Researcher: The target is a tetratricopeptide repeat protein from Streptomyces: LRARHSHANWTGKAGDAAQARDLFAALVTDRARVLGPDHPHTLAARVHHARWTGDAGDPAQARDLWATLVTDRVRVLGADHPDTLRARHSHANWTGKAGDAAQARDLFAALVTDRGRVLGPDHPHTLSARREQASWTRQAGSARDTYS

The starting antibody Fv, numbered sequentially along each chain, is: VH: EVQLQESGPSLVKPSQTLSLTCSVTGDSVSLGEWSWIRKFPGNKLEYMGYINLQGITKYHPSLKSRISITRDTSKNQYYLQLNSVTTEDTATYYCASYLLAVWGAGTTVTVSS VL: DIVLTQSPATLSVTPGDSVSLSCRASQSVHSSLHWYQQKSHESPRLLIKYAKELESGIPSRFSGSGSGTDFTLSINSVETEDFGMYFCQQRNSSPWTFGGGTKLEIK

Computed backbone of the complex, before any changes:
């Protein structure tokens, strides 16, 4: 279990993001069966699966994997939990990388508000979300939403 | 297990507002992300938009000036409002989960004088 | 908008035949291509997600393949309950779009 997790991470770091993605997908399935779908180790494997899916060049699937992780972490840990807020950051990031800069901007705006309330307006994580909001705001303004 | 059911009028006059309700059972509306889809005569499906966990909405660009998706946690419902309808809005309307794994039964709305 | 072109528009088969339904995207959707079945008087049902992942509860005679722009839904040994409409959907780029559908009907 832990050996498979470490192997999958080293595979991705060696430059084979697609193989890391597939190793973590299998690990998610096996951990969900043995430990349950809400177990911390199952959720950790889902985090890495979503990360390597994005790094393997599938940002829309990464966005959707992170969206479902946010939903599940709100249910299991609560909306204000650090891991829930971290998942929201990744969801917003991959939404923007999937080409939806306007939606990413809005997701980061909401995250800035909630991190500011939970951690304070000057907390490094609040500032990081604010920087991302500004970046995606610029990208939304420079790109016409004409792909409709 | 999550279940979705649409309700609302079956006939709406042109220029009026179409208002539909989706009742959610088996899960809290505040803990999910929810969509509206419509199917036109001739089997054309259109993804209309969604509301996410934080209450943030995303709409089809062609509908953006006329559409609103909202939710009410106390009733465990979410809603579609489509303003200024025309006969081209005649369709079967479906509510569904964000990734479209769960669908309501659908409700047919005719826009006619 | 990404246009999804499904072919054929209608496919007439006998139960027991194996079939393939095509969905072609006007630009790459990577793996974000999903397949739905809609029988008469029913709502759509998700069959395949992310091109190849069988949805829980869907019979193993259904499978998906492809990536990028060319995708296939395969049904191995069609059963009588399989007749109806089949739609593909992409969620790679906004707006999210559906194909025009393939009608699978009894010969």
């Amino acid at each position: 279990l832990r050996a498979r997790h470490s192997h999958a991470n080293w595979t991705g770091k060696a430059g084979d993001a697609a193989q890391a993605r597939d190793l973590f997908a299998a690990l998610v399935t096996d951990r969900a069966r043995v430990l349950g779908p809400d177990h911390p180790h199952t959720l950790a494997a889902r985090v890495h699966h979503a990360r390597w899916t994005g790094d393997a060049g599938d940002p829309a699937q990464a966005r959707d994997l992170w969206a479902t992780l946010v939903t599940d972490r709100v249910r299991v840990l609560g909306a204000d939990h650090p891991d829930t807020l971290r998942a929201r950051h990744s969801h917003a990031n991959w939404t923007g990388k999937a080409g939806d800069a306007a939606q990413a901007r809005d997701l980061f705006a909401a995250l800035v508000t909630d991190r500011g309330r939970v951690l304070g307006p000057d907390h490094p994580h609040t500032l990081s979300a604010r920087r991302e909001q500004a970046s995606w705001t610029r990208q939304a303004g420079s790109a016409r939403d004409t792909y409709s | 297990e999550v279940q979705l059911q649409e309700s609302g009028p079956s006939l709406v006059k042109p220029s009026q507002t179409l208002s539909l309700t989706c009742s959610v059972t088996g899960d809290s509306v505040s803990l999910g992300e929810w969509s509206w889809i419509r199917k036109f005569p001739g089997n054309k499906l259109e993804y209309m938009g969604y509301i996410n966990l934080q209450g943030i909405t995303k709409y089809h660009p062609s509908l953006k000036s006329r559409i609103s998706i909202t939710r009410d946690t106390s009733k465990n419902q979410y809603y579609l409002q489509l303003n200024s309808v025309t006969t081209e809005d005649t369709a079967t309307y479906y509510c569904a989960s964000y990734l479209l794994a769960v669908w309501g039964a659908g409700t047919t709305v005719t826009v006619s004088s | 908008d990404i246009v999804l072109t499904q072919s054929p528009a209608t496919l007439s088969v006998t139960p027991g035949d194996s079939v393939s339904l095509s969905c072609r995207a006007s630009q790459s959707v990577h793996s974000s291509l999903h397949w739905y079945q809609q029988k008469s008087h029913e709502s759509p049902r998700l069959l395949i997600k992310y091109a190849k992942e069988l949805e829980s509860g869907i019979p193993s005679r259904f499978s998906g393949s492809g990536s990028g722009t060319d995708f296939t839904l395969s049904i191995n040994s069609v059963e009588t309950e399989d007749f109806g409409m089949y739609f593909c959907q992409q969620r790679n780029s906004s707006p999210w779009t559906f194909g025009g559908g393939t009608k699978l009907e009894i010969k």

Modeller: Every structure here is predicted, and each binding outcome is computed from it rather than measured.

Researcher: What happens with heavy L99S in CDR-H3 and light W96P in CDR-L3?

Modeller: Predicted binding is reduced against the starting design, our reference. Neither design docks convincingly, so contacts cannot explain the result. Giving up two large hydrophobic side chains may leave less surface to bury.

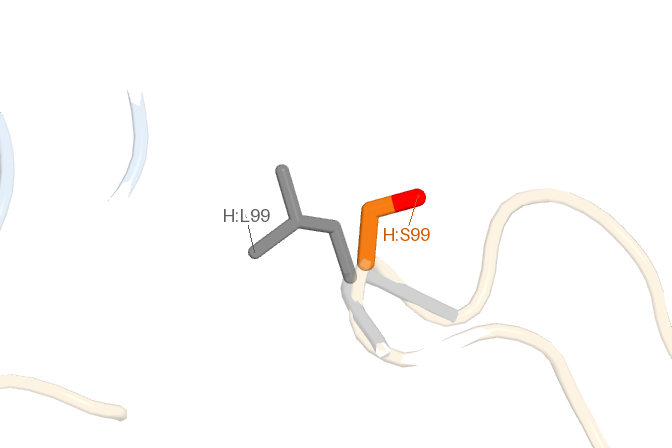
Heavy L99S, with the old binder overlaid on the new pose, has no target residue near enough to draw; close-ups show old side chains in gray, new ones in orange and target residues in blue. Here and below, any dashes link polar atoms that lie close in one sampled model; the description keeps to bonds found in a majority of the models.

Researcher: What about light R91D and P95H, both in CDR-L3?

Modeller: The modelled interaction gets weaker. One substitution reverses a charge and the other removes a proline that may shape the loop. With no reliable pose before or after, the cause stays open.

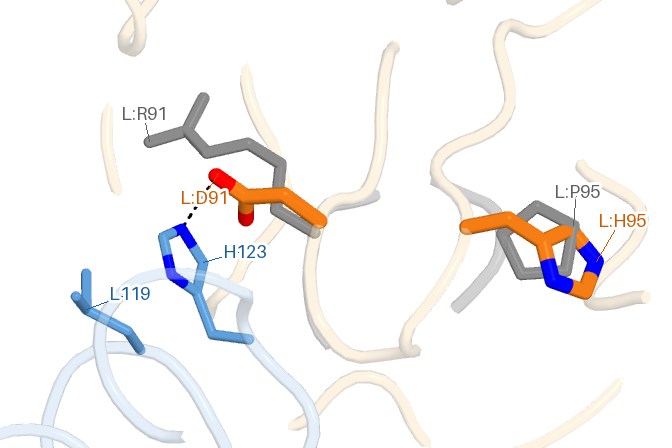
Light R91D and P95H appear with target L119 and H123, the old binder overlaid on the new pose.

Researcher: And light R91D paired with heavy Y50D in CDR-H2?

Modeller: This also reduces predicted binding, and the placement remains uncertain. Both variants containing light R91D fare worse, which suggests the arginine is useful, but each has another substitution that could be responsible.

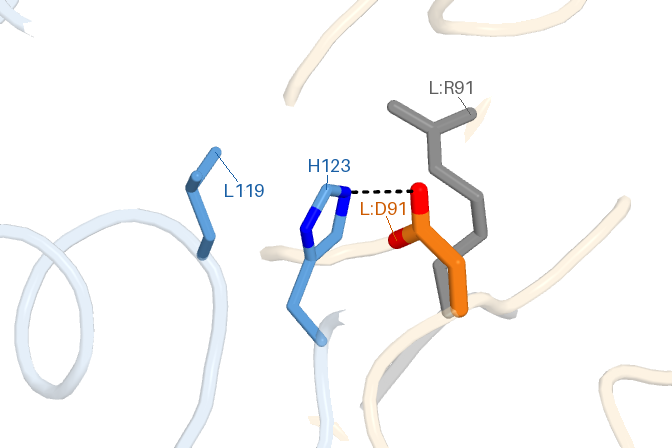
Light R91D is shown with target L119 and H123, the old binder superimposed on the new pose.

Researcher: How does heavy K58H in CDR-H2 fare with light S94W in CDR-L3?

Modeller: Predicted binding is essentially unchanged, so the reference stays. Lysine becomes a mostly neutral histidine and serine a bulky aromatic. There is no dependable pose to show whether both matter little or their effects cancel.

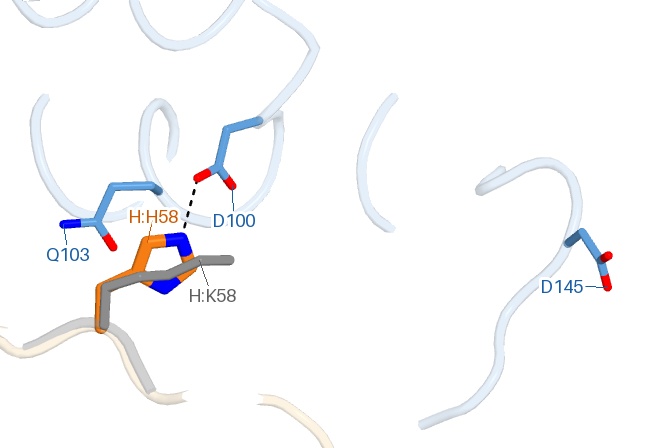
Heavy K58H is drawn with target D100, Q103 and D145.

Researcher: Suppose heavy Y50N is combined with light S32Y in CDR-L1.

Modeller: That weakens the modelled interaction, again without a settled pose. Heavy Y50 has now given way to two smaller polar residues in losing variants. Its ring may matter, though neither variant isolates it.

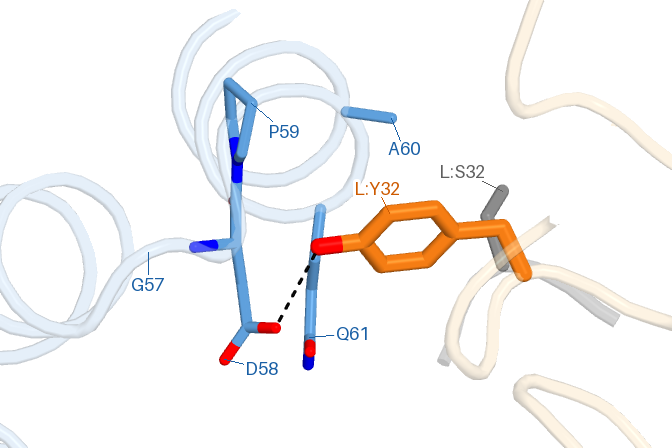
Light S32Y is shown with target G57, D58, P59, A60 and Q61.

Researcher: What does light Y50K in CDR-L2 do alone?

Modeller: It reduces predicted binding. A flexible, positively charged side chain appears to be a poor replacement for tyrosine here, although the docking is too uncertain to name a lost contact.

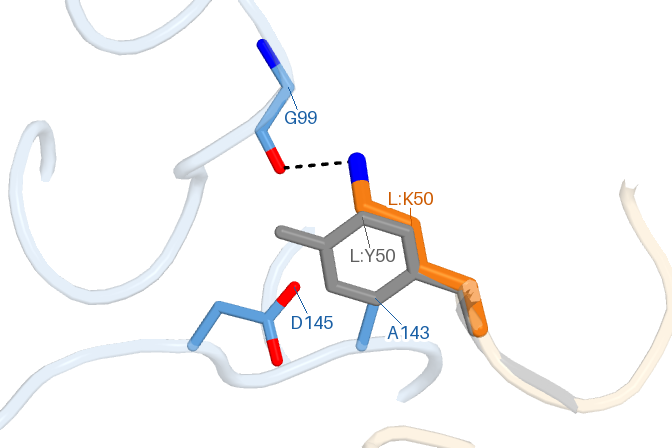
Light Y50K appears with target G99, A143 and D145, the old binder overlaid on the new pose.

Researcher: What about heavy K58R with light H30R in CDR-L1?

Modeller: Predicted binding is improved, and this variant becomes the reference. A well-defined pose now emerges. Heavy R58 forms salt bridges with target D100 and D106, hydrogen bonds to target Q103 and the backbone of target A102, and lies against target Q103 and Y147. It also sits near the like charge of target R105. Light R30 rests on target D58 and P59.

Arginine's broad guanidinium group can engage more partners than lysine's amine, which plausibly suits this acidic patch. The two substitutions arrive together, however, so neither earns the credit alone.

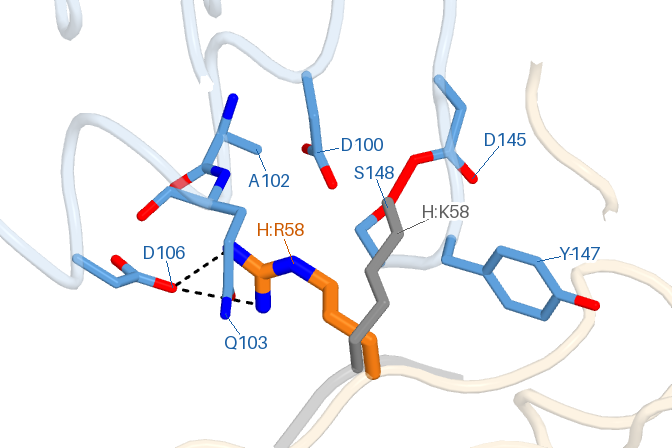
Heavy K58R is drawn with target residues including D100, A102, Q103, D106 and Y147.

Researcher: From there, what do heavy I56K and T57H in CDR-H2 do?

Modeller: The modelled interaction gets much weaker, and the pose is no longer reliable. In the reference, heavy I56 sits against target D106 and L107, while heavy T57 only grazes target Q103. Putting a charge where isoleucine meets leucine may be costly even with an aspartate nearby, though the histidine could contribute too.

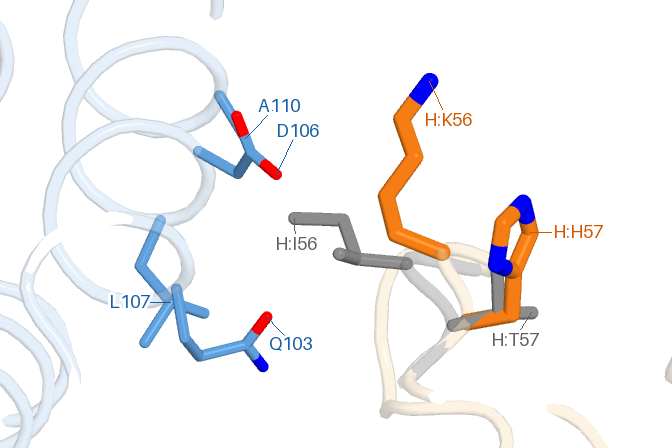
Heavy I56K and T57H, overlaid on the earlier design's pose, appear with target Q103, D106, L107 and A110.

Researcher: And heavy N52L in CDR-H2 with light N92F in CDR-L3?

Modeller: Predicted binding is reduced. Both asparagines make only marginal contact in the reference, heavy N52 with target Q103 and L107, and light N92 with target A60 and A98. The variant cannot be placed with confidence. These margins may not accommodate greasier side chains, but the contacts do not settle it.

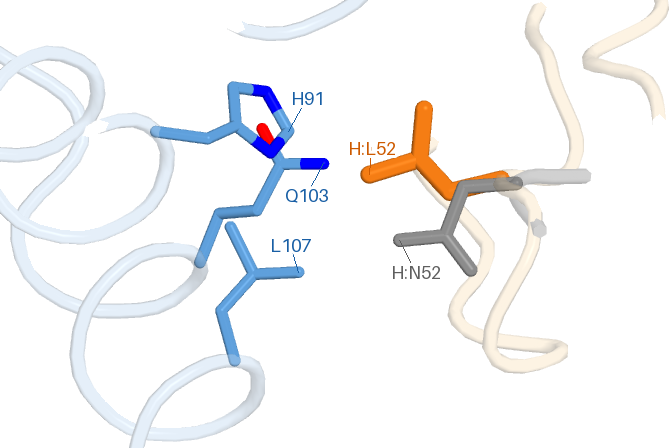
Heavy N52L is shown with target H91, Q103 and L107.

Researcher: What comes of heavy E33A in CDR-H1 with light W96F?

Modeller: A weaker modelled interaction, with no trustworthy pose. Beforehand, heavy E33 just brushes target A67, and light W96 leans on target R63. Phenylalanine offers that arginine a smaller aromatic face and alanine has little reach, so either could be at fault.

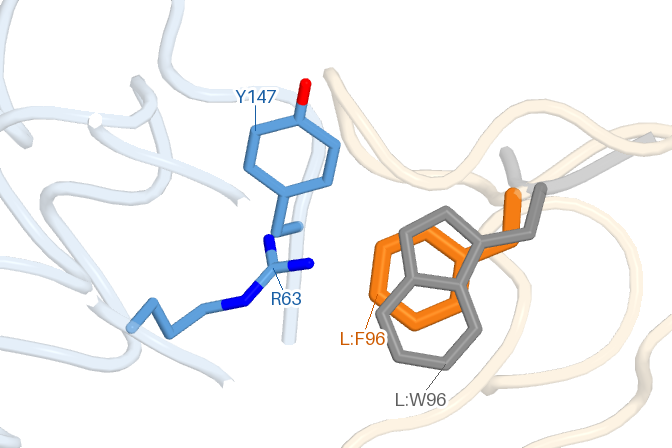
Light W96F is drawn with target R63 and Y147.

Researcher: How about light S94F by itself?

Modeller: Predicted binding falls. The serine lies against target Y147, and with phenylalanine the docking becomes uncertain. Crowding is possible, but the earlier variant with tryptophan here was no worse than its own poorly placed reference, so size alone is an incomplete explanation.

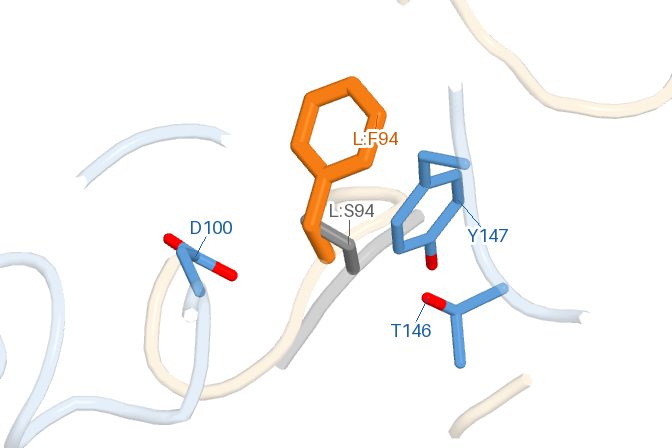
Light S94F appears with target D100, T146 and Y147.

Researcher: What does heavy Q54F in CDR-H2 give?

Modeller: The modelled interaction gets stronger, making this the new reference. Glutamine packed against target R88; phenylalanine keeps that contact and also reaches target V70. The ring probably suits a site formed by valine and arginine's long side chain. Elsewhere, heavy P61 gains contact with target Y147, while heavy L31 loses contact with target V74.

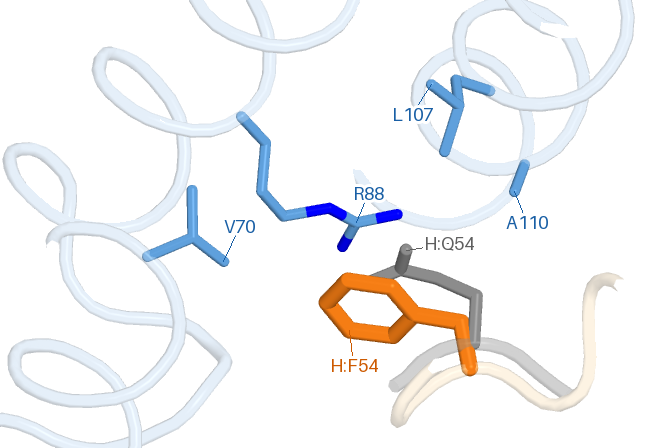
Heavy Q54F is shown with target V70, R88, L107 and A110.

Researcher: What if light S94F now comes with light E53Q in CDR-L2?

Modeller: Predicted binding is reduced. Light E53 hydrogen bonds to target Q61, whereas its glutamine replacement hardly meets it. Light S94 has a backbone hydrogen bond to target T146 and touches target Y147, but phenylalanine holds no consistent contact.

Heavy R58 and P61 also let go of target Y147, and heavy K64 of target S148, although heavy L31 picks up target V74 and R75. The grip on the target's C-terminal end seems to loosen, which fits light S94F faring poorly alone, but the lost carboxylate may matter as well.

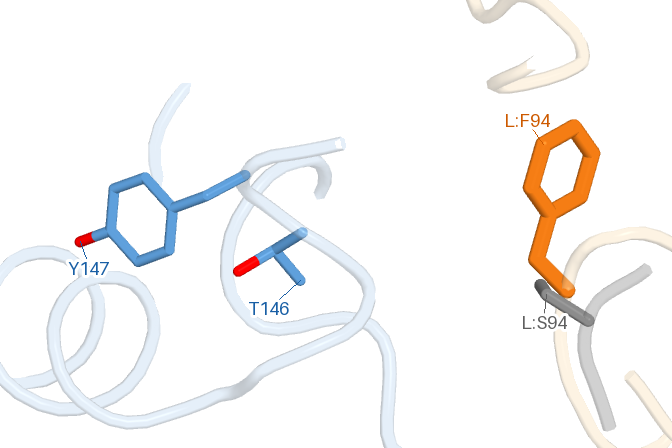
Light S94F is drawn with target T146 and Y147.

Researcher: And heavy G32K with E33I, both in CDR-H1?

Modeller: Predicted binding is greatly improved, and both carry forward into the reference. Heavy G32 had no stable contact, and the lysine only skims target T71. Heavy E33 lightly touched target A67 and T71, while isoleucine packs against the threonine. Relative to the previous reference, heavy L53 also gains contact with target T71, heavy Y98 with target A67, and light W96 with target R63.

Replacing a carboxylate with a branched hydrophobic group may let this target helix seat more closely. Alanine, tried here in a losing pair, would offer less packing. Still, replacing glycine could also reshape the loop, so the gain belongs to the pair.

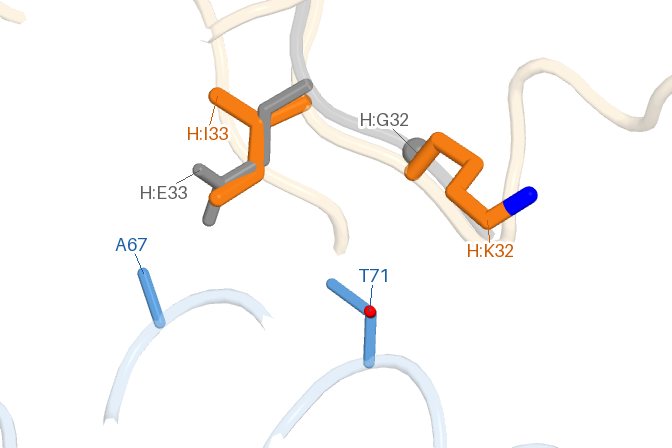
Heavy E33I and G32K appear with target A67 and T71.

Researcher: How does light Y50K fare on this reference?

Modeller: The modelled interaction becomes far weaker, and the variant has no dependable pose. Light Y50 lies against target Q61 and hydrogen bonds to target D64. Lysine might seem a natural partner for that aspartate, yet it loses in both backgrounds, suggesting that its charge cannot replace tyrosine's ring and hydroxyl.

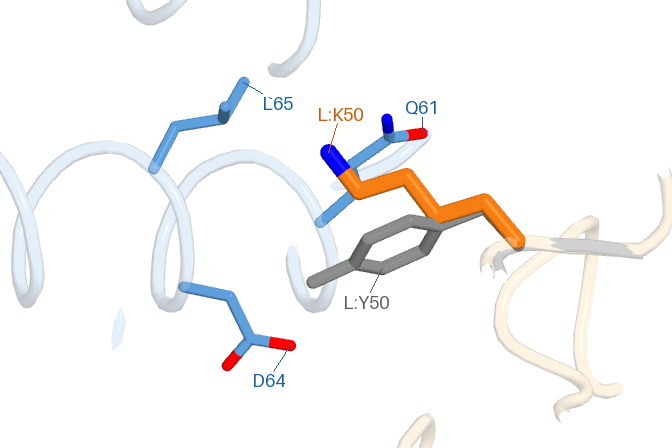
Light Y50K, overlaid on the earlier design's pose, is shown with target Q61, D64 and L65.

Researcher: Which design is best overall?

Modeller: The one carrying heavy G32K, E33I, Q54F and K58R with light H30R. Its predicted binding is much improved over the start, and its modelled interface is well defined. Its sequence is: VH: EVQLQESGPSLVKPSQTLSLTCSVTGDSVSLKIWSWIRKFPGNKLEYMGYINLFGITRYHPSLKSRISITRDTSKNQYYLQLNSVTTEDTATYYCASYLLAVWGAGTTVTVSS VL: DIVLTQSPATLSVTPGDSVSLSCRASQSVRSSLHWYQQKSHESPRLLIKYAKELESGIPSRFSGSGSGTDFTLSINSVETEDFGMYFCQQRNSSPWTFGGGTKLEIK

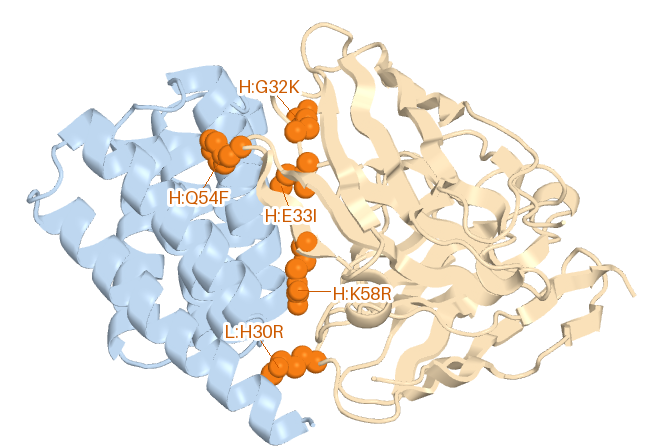
The whole final complex shows the target in pale blue and the binder in pale orange, with side chains that differ from the start as orange spheres.

Researcher: So what does this target want from a binder?

Modeller: The predictions favor hydrophobic side chains along its helices: heavy I33 on target T71, heavy L53 on target T71 and V74, aromatic heavy F54 on target V70 and R88, and heavy I56 on target L107.

Around target D64, they favor polar partners backed by packing. Heavy Y98 and light Y50 hydrogen bond to it, light R91 forms a salt bridge with it despite the nearby positive charge of target R63, and heavy L99 rests against it. Alongside, light W96 covers target R63 and light E53 hydrogen bonds to target Q61.

At the target's loops, the preferred design uses arginines. Heavy R58 pairs with target D100 and lies on target Q103, which hydrogen bonds to heavy Y50. Light R30 bonds to the backbone of target G57 and rests on target P59.

The predictions argue most directly against lysine at light 50 and phenylalanine at light 94. With less certainty, since these substitutions came in pairs, they also disfavor lysine at heavy 56, aspartate at light 91, hydrophobic replacements for heavy N52 and light N92, and smaller side chains at heavy 50, heavy 99 and light 96.